The binder covers a mostly helical surface, edged by loops, on a LexA repressor DNA-binding domain-containing protein from Azospirillum. The binder is an antibody Fv with a heavy chain (HC) and a light chain (LC).

Target: MAQTIRQLRARNIVLEAEVERLKAALAVKEPKRPTRAGLTPKQRLLLDFIVRYQSEHRGVSPSFDEMAHAIGLASKSGVHRLIEGLVERGALERLPNQARALQVVTGPSHGDANG

Starting design: VH: EVQLQESGPSLVKPSQTLSLTCSVTGDSVTSGYWSWIRKFPGNKLEYMGYIFPGGGTGYHPSLKSRISITRDTSKNQHYLQLSSVTTEDTATYYCANSYYGYWGEGTLVTVSA VL: DIVLTQSPATLSVTPGDSVSLSCRASQSVIDFLHWYQQKSHESPRLLIKYASTLQSGIPSRFSGSGSGTDFTLSINSVETEDFGMYFCQQSWGRISTFGGGTKLEIK

Co-folded model of the target and the binder:
């Protein structure tokens, strides 16, 4: 009985720490206001292409080959790095479990209580 | 310093093709995407279309059957062709780099018999 | 097409006044909304891009705000060189569109 209670209390401490860790991780995951002004010229060019492509194709993302061709890059690795930069700066996000599913972050108005 | 200059005829007859050239200095036509915009009498602006570095274009739906935007990278120029013009196409035509927000001086094109 | 409605159509002010110009989109453009100034006999000049980012060389008396469908260009203490036309432009849709403009004129 005393060992079982001690084990449950120890587990409770671990679970409470895990809950606090998950809350902190969720807080970091909340989208920040994107700073599109801080984008490099190539990042802005790619972002604008994605926006126009998705508008023309009912939200479907362009392929990496289509992106590379459209912005004048020789390789898909250059596109991959640009997308990573756009995601890091909060201008894009990858949708989970969907290949080539990119979403333009809906900035301050979406995350604003008044918006 | 980026500069854009439109050139072409100032008078075009109905049913003809309007052809305009945008000459770009201080940047490459492949470094961003480039646009044609026109301003009608009465100060209404219409975005006609764009061209991306890879040559991909997008056009205003009402113009799609009669507009063509092209480029020549060796001359660093963009071109607008608008076929089958009518008097309703009378406007000041601008080329622009939408990424940097630079516009040319504009050229007035009058369509009249 | 995404329709941009600018108001007021004309704004008559004295230099030194502070003013706000409105642009309302028919659907959300997020922050893909840009502001231009066009003075008489000149080409348009970009003032603000992405709703709130002041362009290099534009005086700090200009500022932009808003997101989604409602946007504002503010001019704090209007100067004589500020009179002219102001246009908003959206770049979210398949093709860009412009507002009808606001004329800023001397009272």

All structures and binding effects here are computed predictions, not experimental measurements. Numbering runs sequentially along each chain. Binder residues carry HC or LC, and all others belong to the target. Each mutant is made from and compared with the baseline, the best design so far, and its changes carry forward only if it becomes the new baseline.

## Mutant 1

Do LC D to Q at position 31 and LC R to H at position 94 damage binding? They do; predicted binding suffers.

In the baseline, LC D31 forms a salt bridge with R36, while LC R94 forms one with E56 and makes a backbone hydrogen bond to S55. The mutant cannot be placed reliably on the target, so the loss of both charge pairs is only a plausible explanation.

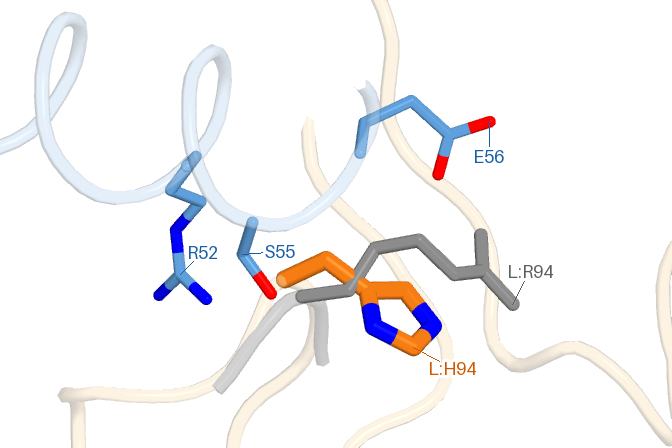
LC R to H at position 94 is overlaid on the earlier pose, with the old side chain gray, the new one orange, and target R52, S55 and E56 blue. Each close-up shows one of several predicted models, with close polar atoms joined by dashes; the description keeps to bonds found in a majority of the models.

## Mutant 2

What happens with HC S to E at position 98 and LC W to I at position 92? Predicted binding improves, making this the new baseline.

HC S98 has no steady contact, whereas the glutamate forms a salt bridge with R52. LC W92 rests against V51 and V104, while the smaller isoleucine only grazes V51 and S55. HC Y47 also gains a hydrogen bond to R52, though LC G93 loses one. The new charge pair may outweigh the lost packing, but neither change is tested alone.

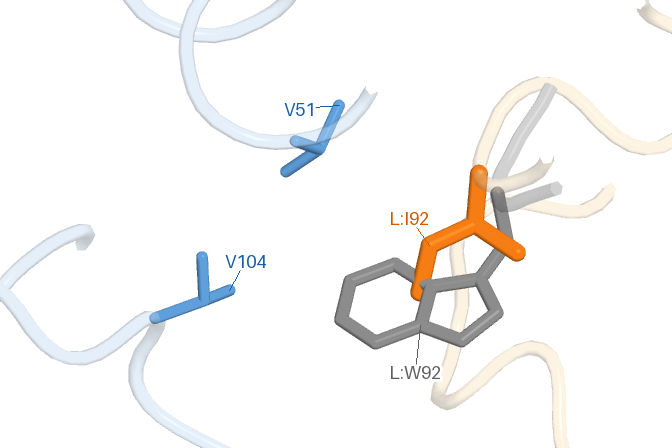
LC W to I at position 92 is shown with target V51 and V104.

## Mutant 3

Is HC G to Y at position 56 favourable for binding? Yes, it is predicted to be favourable, and it joins the baseline.

This CDR-H2 glycine has no lasting contact with the target. Tyrosine reaches F49 and Y53, and the added aromatic packing probably explains the gain, despite lost hydrogen bonds from HC Y33 to D48 and HC Y47 to R52.

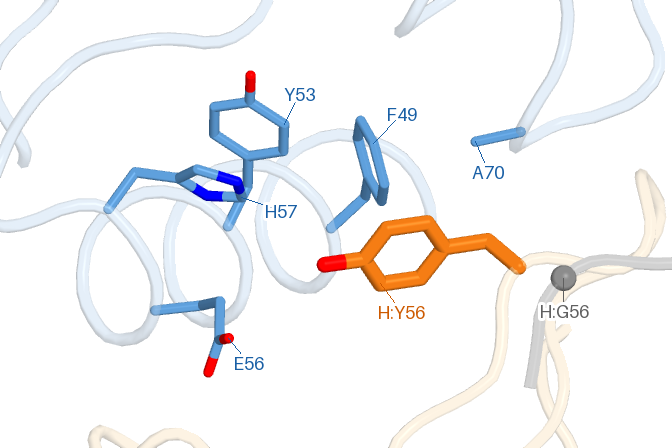
HC G to Y at position 56 is shown with target F49, Y53, E56, H57 and A70.

## Mutant 4

True or false: LC I to V at position 92 with LC S to G at position 96 weakens binding. False; predicted binding barely shifts, and the baseline stays.

Valine keeps the contact with V51 and adds a backbone hydrogen bond to S55. Glycine gives up the serine's hydrogen bond to R52, but HC Y47 gains one, so the effects may cancel.

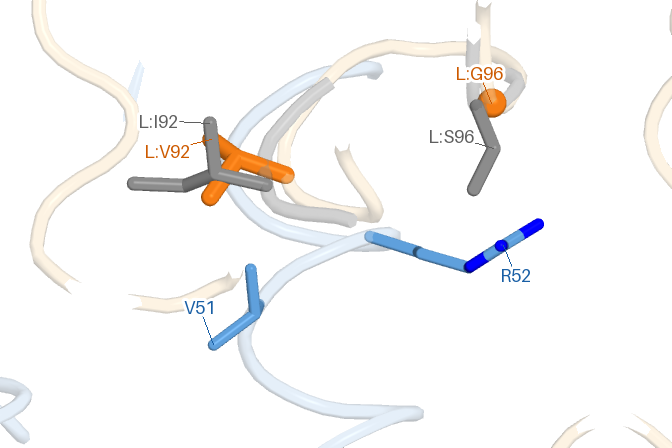
LC I to V at position 92 and S to G at position 96 appear with target V51 and R52.

## Mutant 5

What would you expect from HC Y to S at position 50? Expect much weaker binding.

HC Y50 lies against R52, and with serine there the model finds no dependable binding arrangement. This lone change suggests that the large ring gives the arginine support that a short polar side chain cannot.

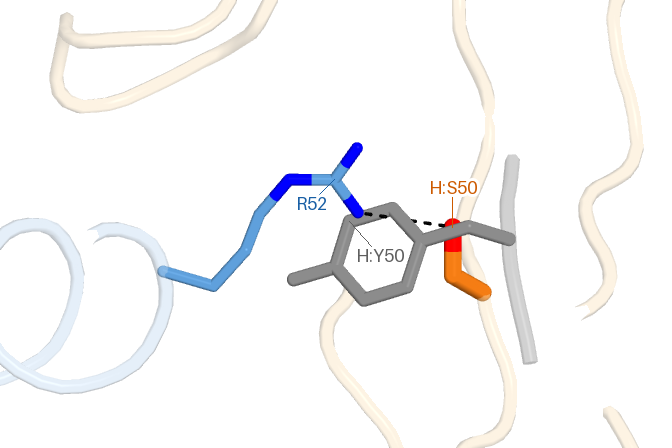
HC Y to S at position 50 is shown with target R52.

## Mutant 6

After HC G to E at position 54 and LC R to Y at position 94, does binding go down? Yes, predicted binding drops sharply.

HC G54 makes backbone hydrogen bonds to H69 and A70, which glutamate trades for packing against H69 and G72. LC Y94 keeps the contacts with S55 and E56 and adds a backbone hydrogen bond to R52. Suspicion therefore falls on losing the glycine, though that change is not isolated.

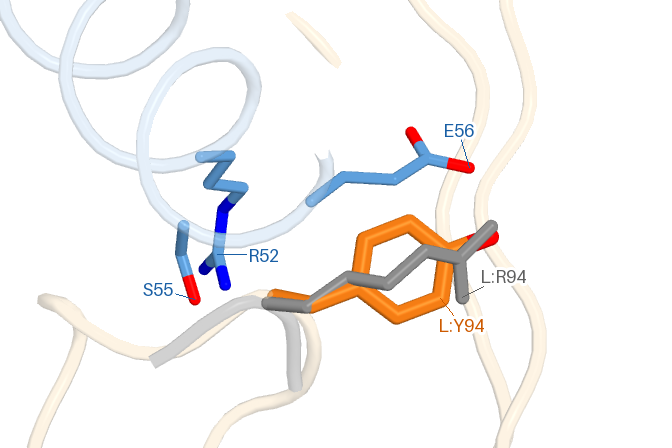
LC R to Y at position 94 is shown with target R52, S55 and E56.

## Mutant 7

Do HC P to V at position 53 and LC I to F at position 92 damage binding? They do; predicted binding suffers badly.

HC P53 touches L45 and I71, but valine reaches only I71, and HC Y56 loses Y53. LC F92 still meets V51. Proline may hold CDR-H2 in a useful shape, although the loop also gains contacts through HC F52, so the size of the drop is not well explained.

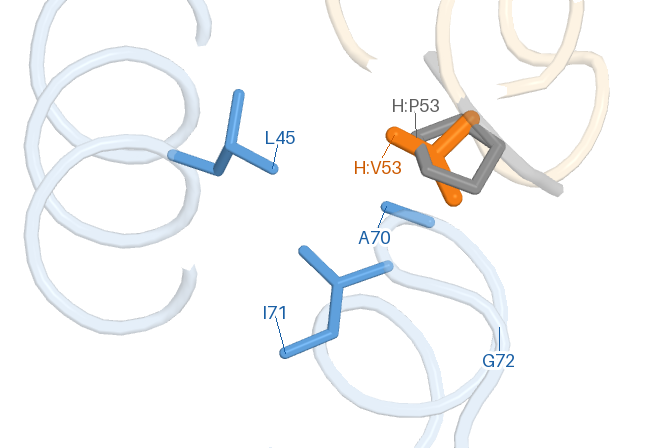
HC P to V at position 53 is shown with target L45, A70, I71 and G72.

## Mutant 8

What happens with HC E to Q at position 98 and LC I to Y at position 92? Predicted binding gets far weaker.

In this baseline, HC E98 only brushes R44 and R52, and LC I92 sits against V51. The mutant yields no trustworthy pose. Removing a negative charge near two arginines could be costly, as could the bulkier tyrosine.

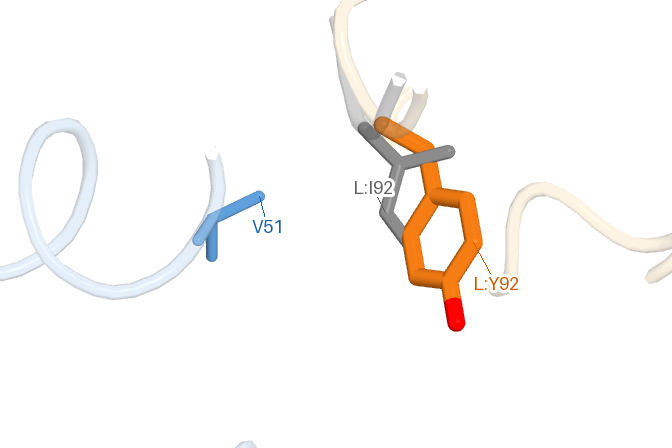
LC I to Y at position 92 is overlaid on the earlier pose beside target V51.

## Mutant 9

Is HC Y to M at position 50 with HC Y to F at position 56 favourable? No, the prediction is unfavourable.

Methionine scarcely reaches R52, where the tyrosine ring packs in the baseline. HC F56 keeps F49 but loses Y53. Both positions give up contact, so either could contribute.

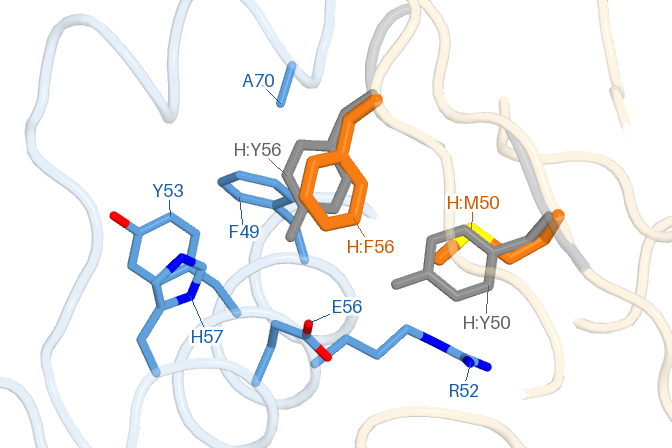
HC Y to M at position 50 and Y to F at position 56 appear with target residues including F49, R52 and Y53.

## Mutant 10

True or false: LC I to S at position 30 with LC I to Y at position 92 weakens binding. False; computed binding is about the same, and neither change is kept.

Serine preserves the contact with T106, while tyrosine exchanges packing on V51 for glancing contact with V51 and S55. Tolerance of LC Y92 here hints that losing HC E98 is the larger problem in mutant 8.

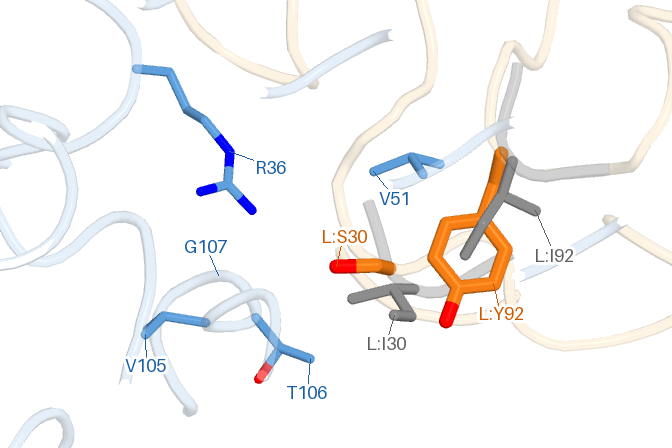
LC I to S at position 30 and I to Y at position 92 appear with target residues including V51 and T106.

## Mutant 11

What would you expect from HC G to L at position 54 and HC Y to Q at position 99? Expect weaker binding.

Like glutamate earlier, leucine touches H69 and G72 but loses the backbone hydrogen bonds to H69 and A70. HC Q99 replaces ring packing on P41 and R44 with a hydrogen bond to the P41 backbone. Either loss may matter.

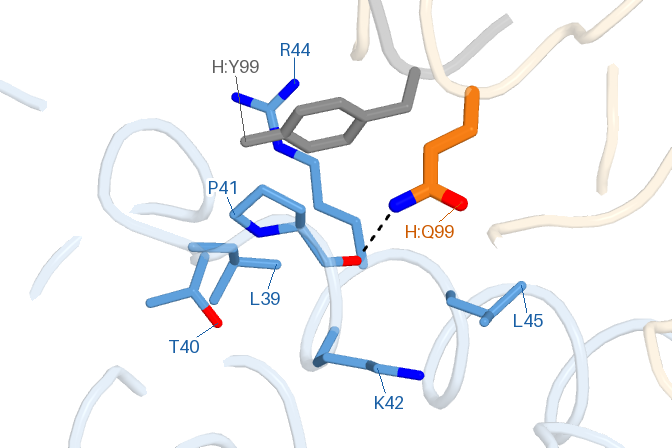
HC Y to Q at position 99 appears with target residues including P41, R44 and L45.

## Mutant 12

After LC F to Y at position 32 and LC R to T at position 94, does binding go down? No, predicted binding goes up, and both changes enter the baseline.

LC Y32 keeps V51 and gives up R36 and V104, but gains a hydrogen bond to D48. LC T94 retains the contacts with S55 and E56 and adds another hydrogen bond to S55. HC Y47 also regains its bond to R52. Together, these polar contacts plausibly account for the gain.

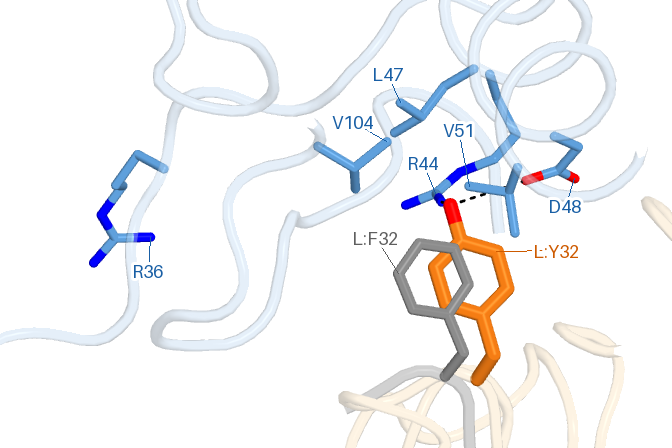
LC F to Y at position 32 appears with target residues including R36, D48, V51 and V104.

## Mutant 13

Do LC T to E at position 53 and LC I to V at position 92 damage binding? They don't; predicted binding improves, and this becomes the baseline.

LC T53 skims S109, whereas glutamate lightly touches R36, A37 and R44. Valine meets V51 just as isoleucine does. Attraction to the two arginines may help, but such faint contacts do not settle the cause.

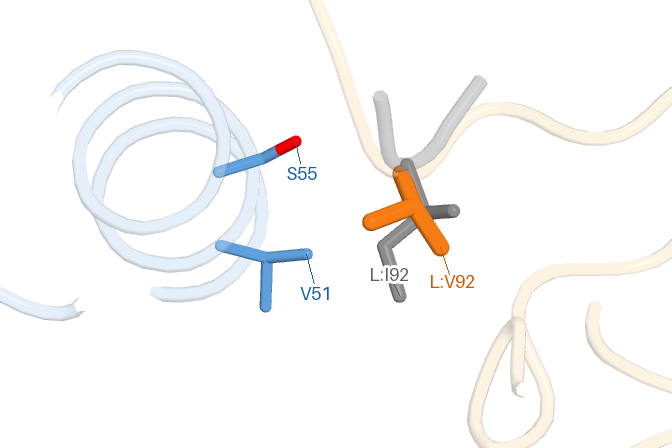
LC I to V at position 92 is shown with target V51 and S55.

## Mutant 14

What happens with HC Y to F at position 99? Predicted binding is roughly unchanged, so tyrosine stays.

Tyrosine lies against R44, and phenylalanine extends that packing to P41 and L45, while LC Y32 loses a hydrogen bond to R44. The hydroxyl of HC Y99 appears dispensable.

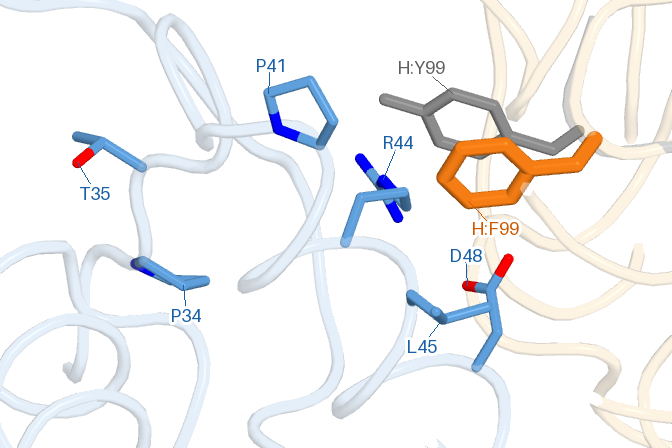
HC Y to F at position 99 appears with target residues including P41, R44 and L45.

## Mutant 15

Is HC Y to R at position 33 with LC D to P at position 31 favourable? No, it is predicted to be strongly unfavourable.

HC Y33 contacts L45 and D48 and hydrogen-bonds to R52. Arginine pairs with D48 but brings positive charge close to R52, which loses its salt bridge with HC E98. Proline also removes the LC D31 salt bridge with R36. One new charge pair seems too little to offset two lost pairs and a repulsion.

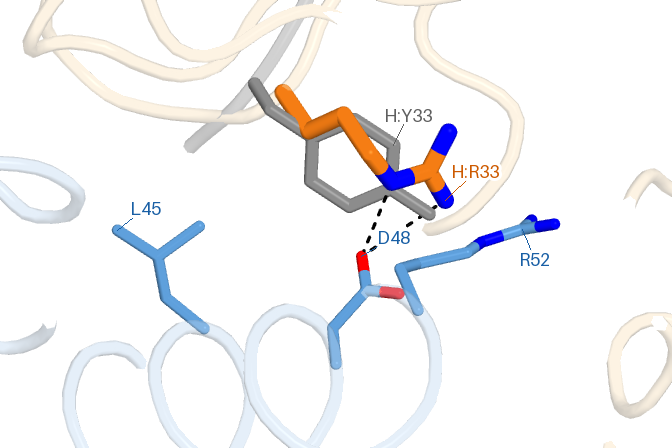
HC Y to R at position 33 is shown with target L45, D48 and R52.

## Mutant 16

True or false: HC P to L at position 53 with HC G to T at position 54 weakens binding. True; modelled binding becomes weaker.

Leucine keeps I71 but trades L45 for A70, and HC Y33 loses L45 too. Threonine hydrogen-bonds to the backbone of H69 and A70, replacing the bonds made by glycine's backbone. Poorer coverage of L45 or an altered loop fit may be responsible.

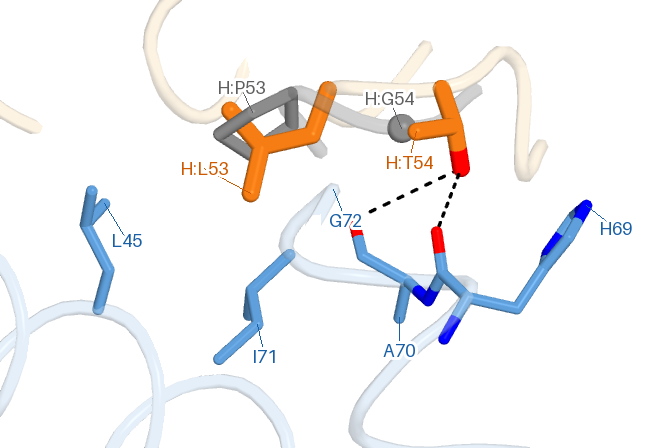
HC P to L at position 53 and G to T at position 54 appear with target L45, H69, A70, I71 and G72.

## Mutant 17

What would you expect from LC Y to E at position 50? Expect weaker binding.

LC Y50 rests on R44 and D48 and hydrogen-bonds to D48. Glutamate gains a salt bridge with R44 but sits near the negative D48, while LC Y32 loses its bond to R44. This patch of mixed charge appears to suit a neutral, polar ring better than an acid.

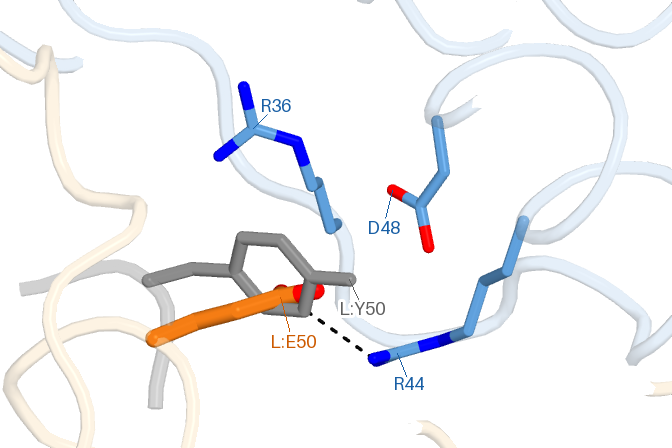
LC Y to E at position 50 is shown with target R36, R44 and D48.

## What the target favours

The best design is mutant 13, with a confidently modelled interface and far better predicted binding than the start. Its HC carries G to Y at position 56 and S to E at position 98. Its LC carries F to Y at position 32, T to E at position 53, W to V at position 92 and R to T at position 94.

Final design: VH: EVQLQESGPSLVKPSQTLSLTCSVTGDSVTSGYWSWIRKFPGNKLEYMGYIFPGGYTGYHPSLKSRISITRDTSKNQHYLQLSSVTTEDTATYYCANEYYGYWGEGTLVTVSA VL: DIVLTQSPATLSVTPGDSVSLSCRASQSVIDYLHWYQQKSHESPRLLIKYASELQSGIPSRFSGSGSGTDFTLSINSVETEDFGMYFCQQSVGTISTFGGGTKLEIK

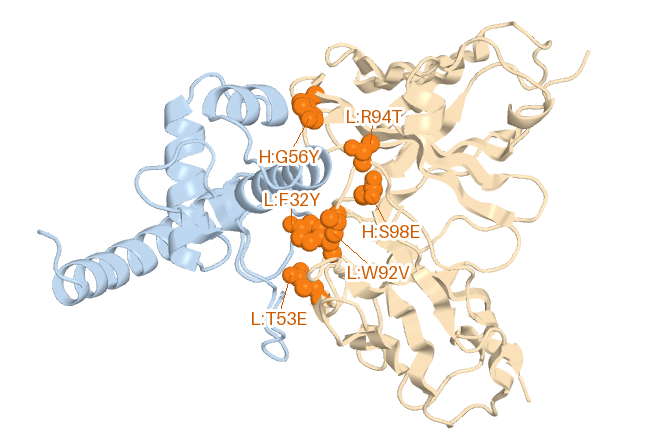
The final complex shows the target in pale blue and the binder in pale orange, with side chains that differ from the start as orange spheres.

The predictions favour surrounding R52 with HC Y33, HC Y47, HC Y50 and an acid at HC position 98. The hydrophobic surface of L45, F49, Y53 and I71 suits the rings of HC F52, HC P53 and HC Y56, with HC G54 supplying backbone bonds beside them. Around R44 and D48, the models favour LC Y32, LC Y50 and an aromatic ring at HC position 99. Toward the edges, they favour acids at LC positions 31 and 53 near R36, a modest hydrophobic side chain at LC position 92, and threonine at LC position 94, though these preferences rest on paired changes.

The predictions argue against removing the rings at position 50 of either chain, replacing the HC P53 and HC G54 pair, or adding a salt bridge that also puts like charges together near R52 or D48.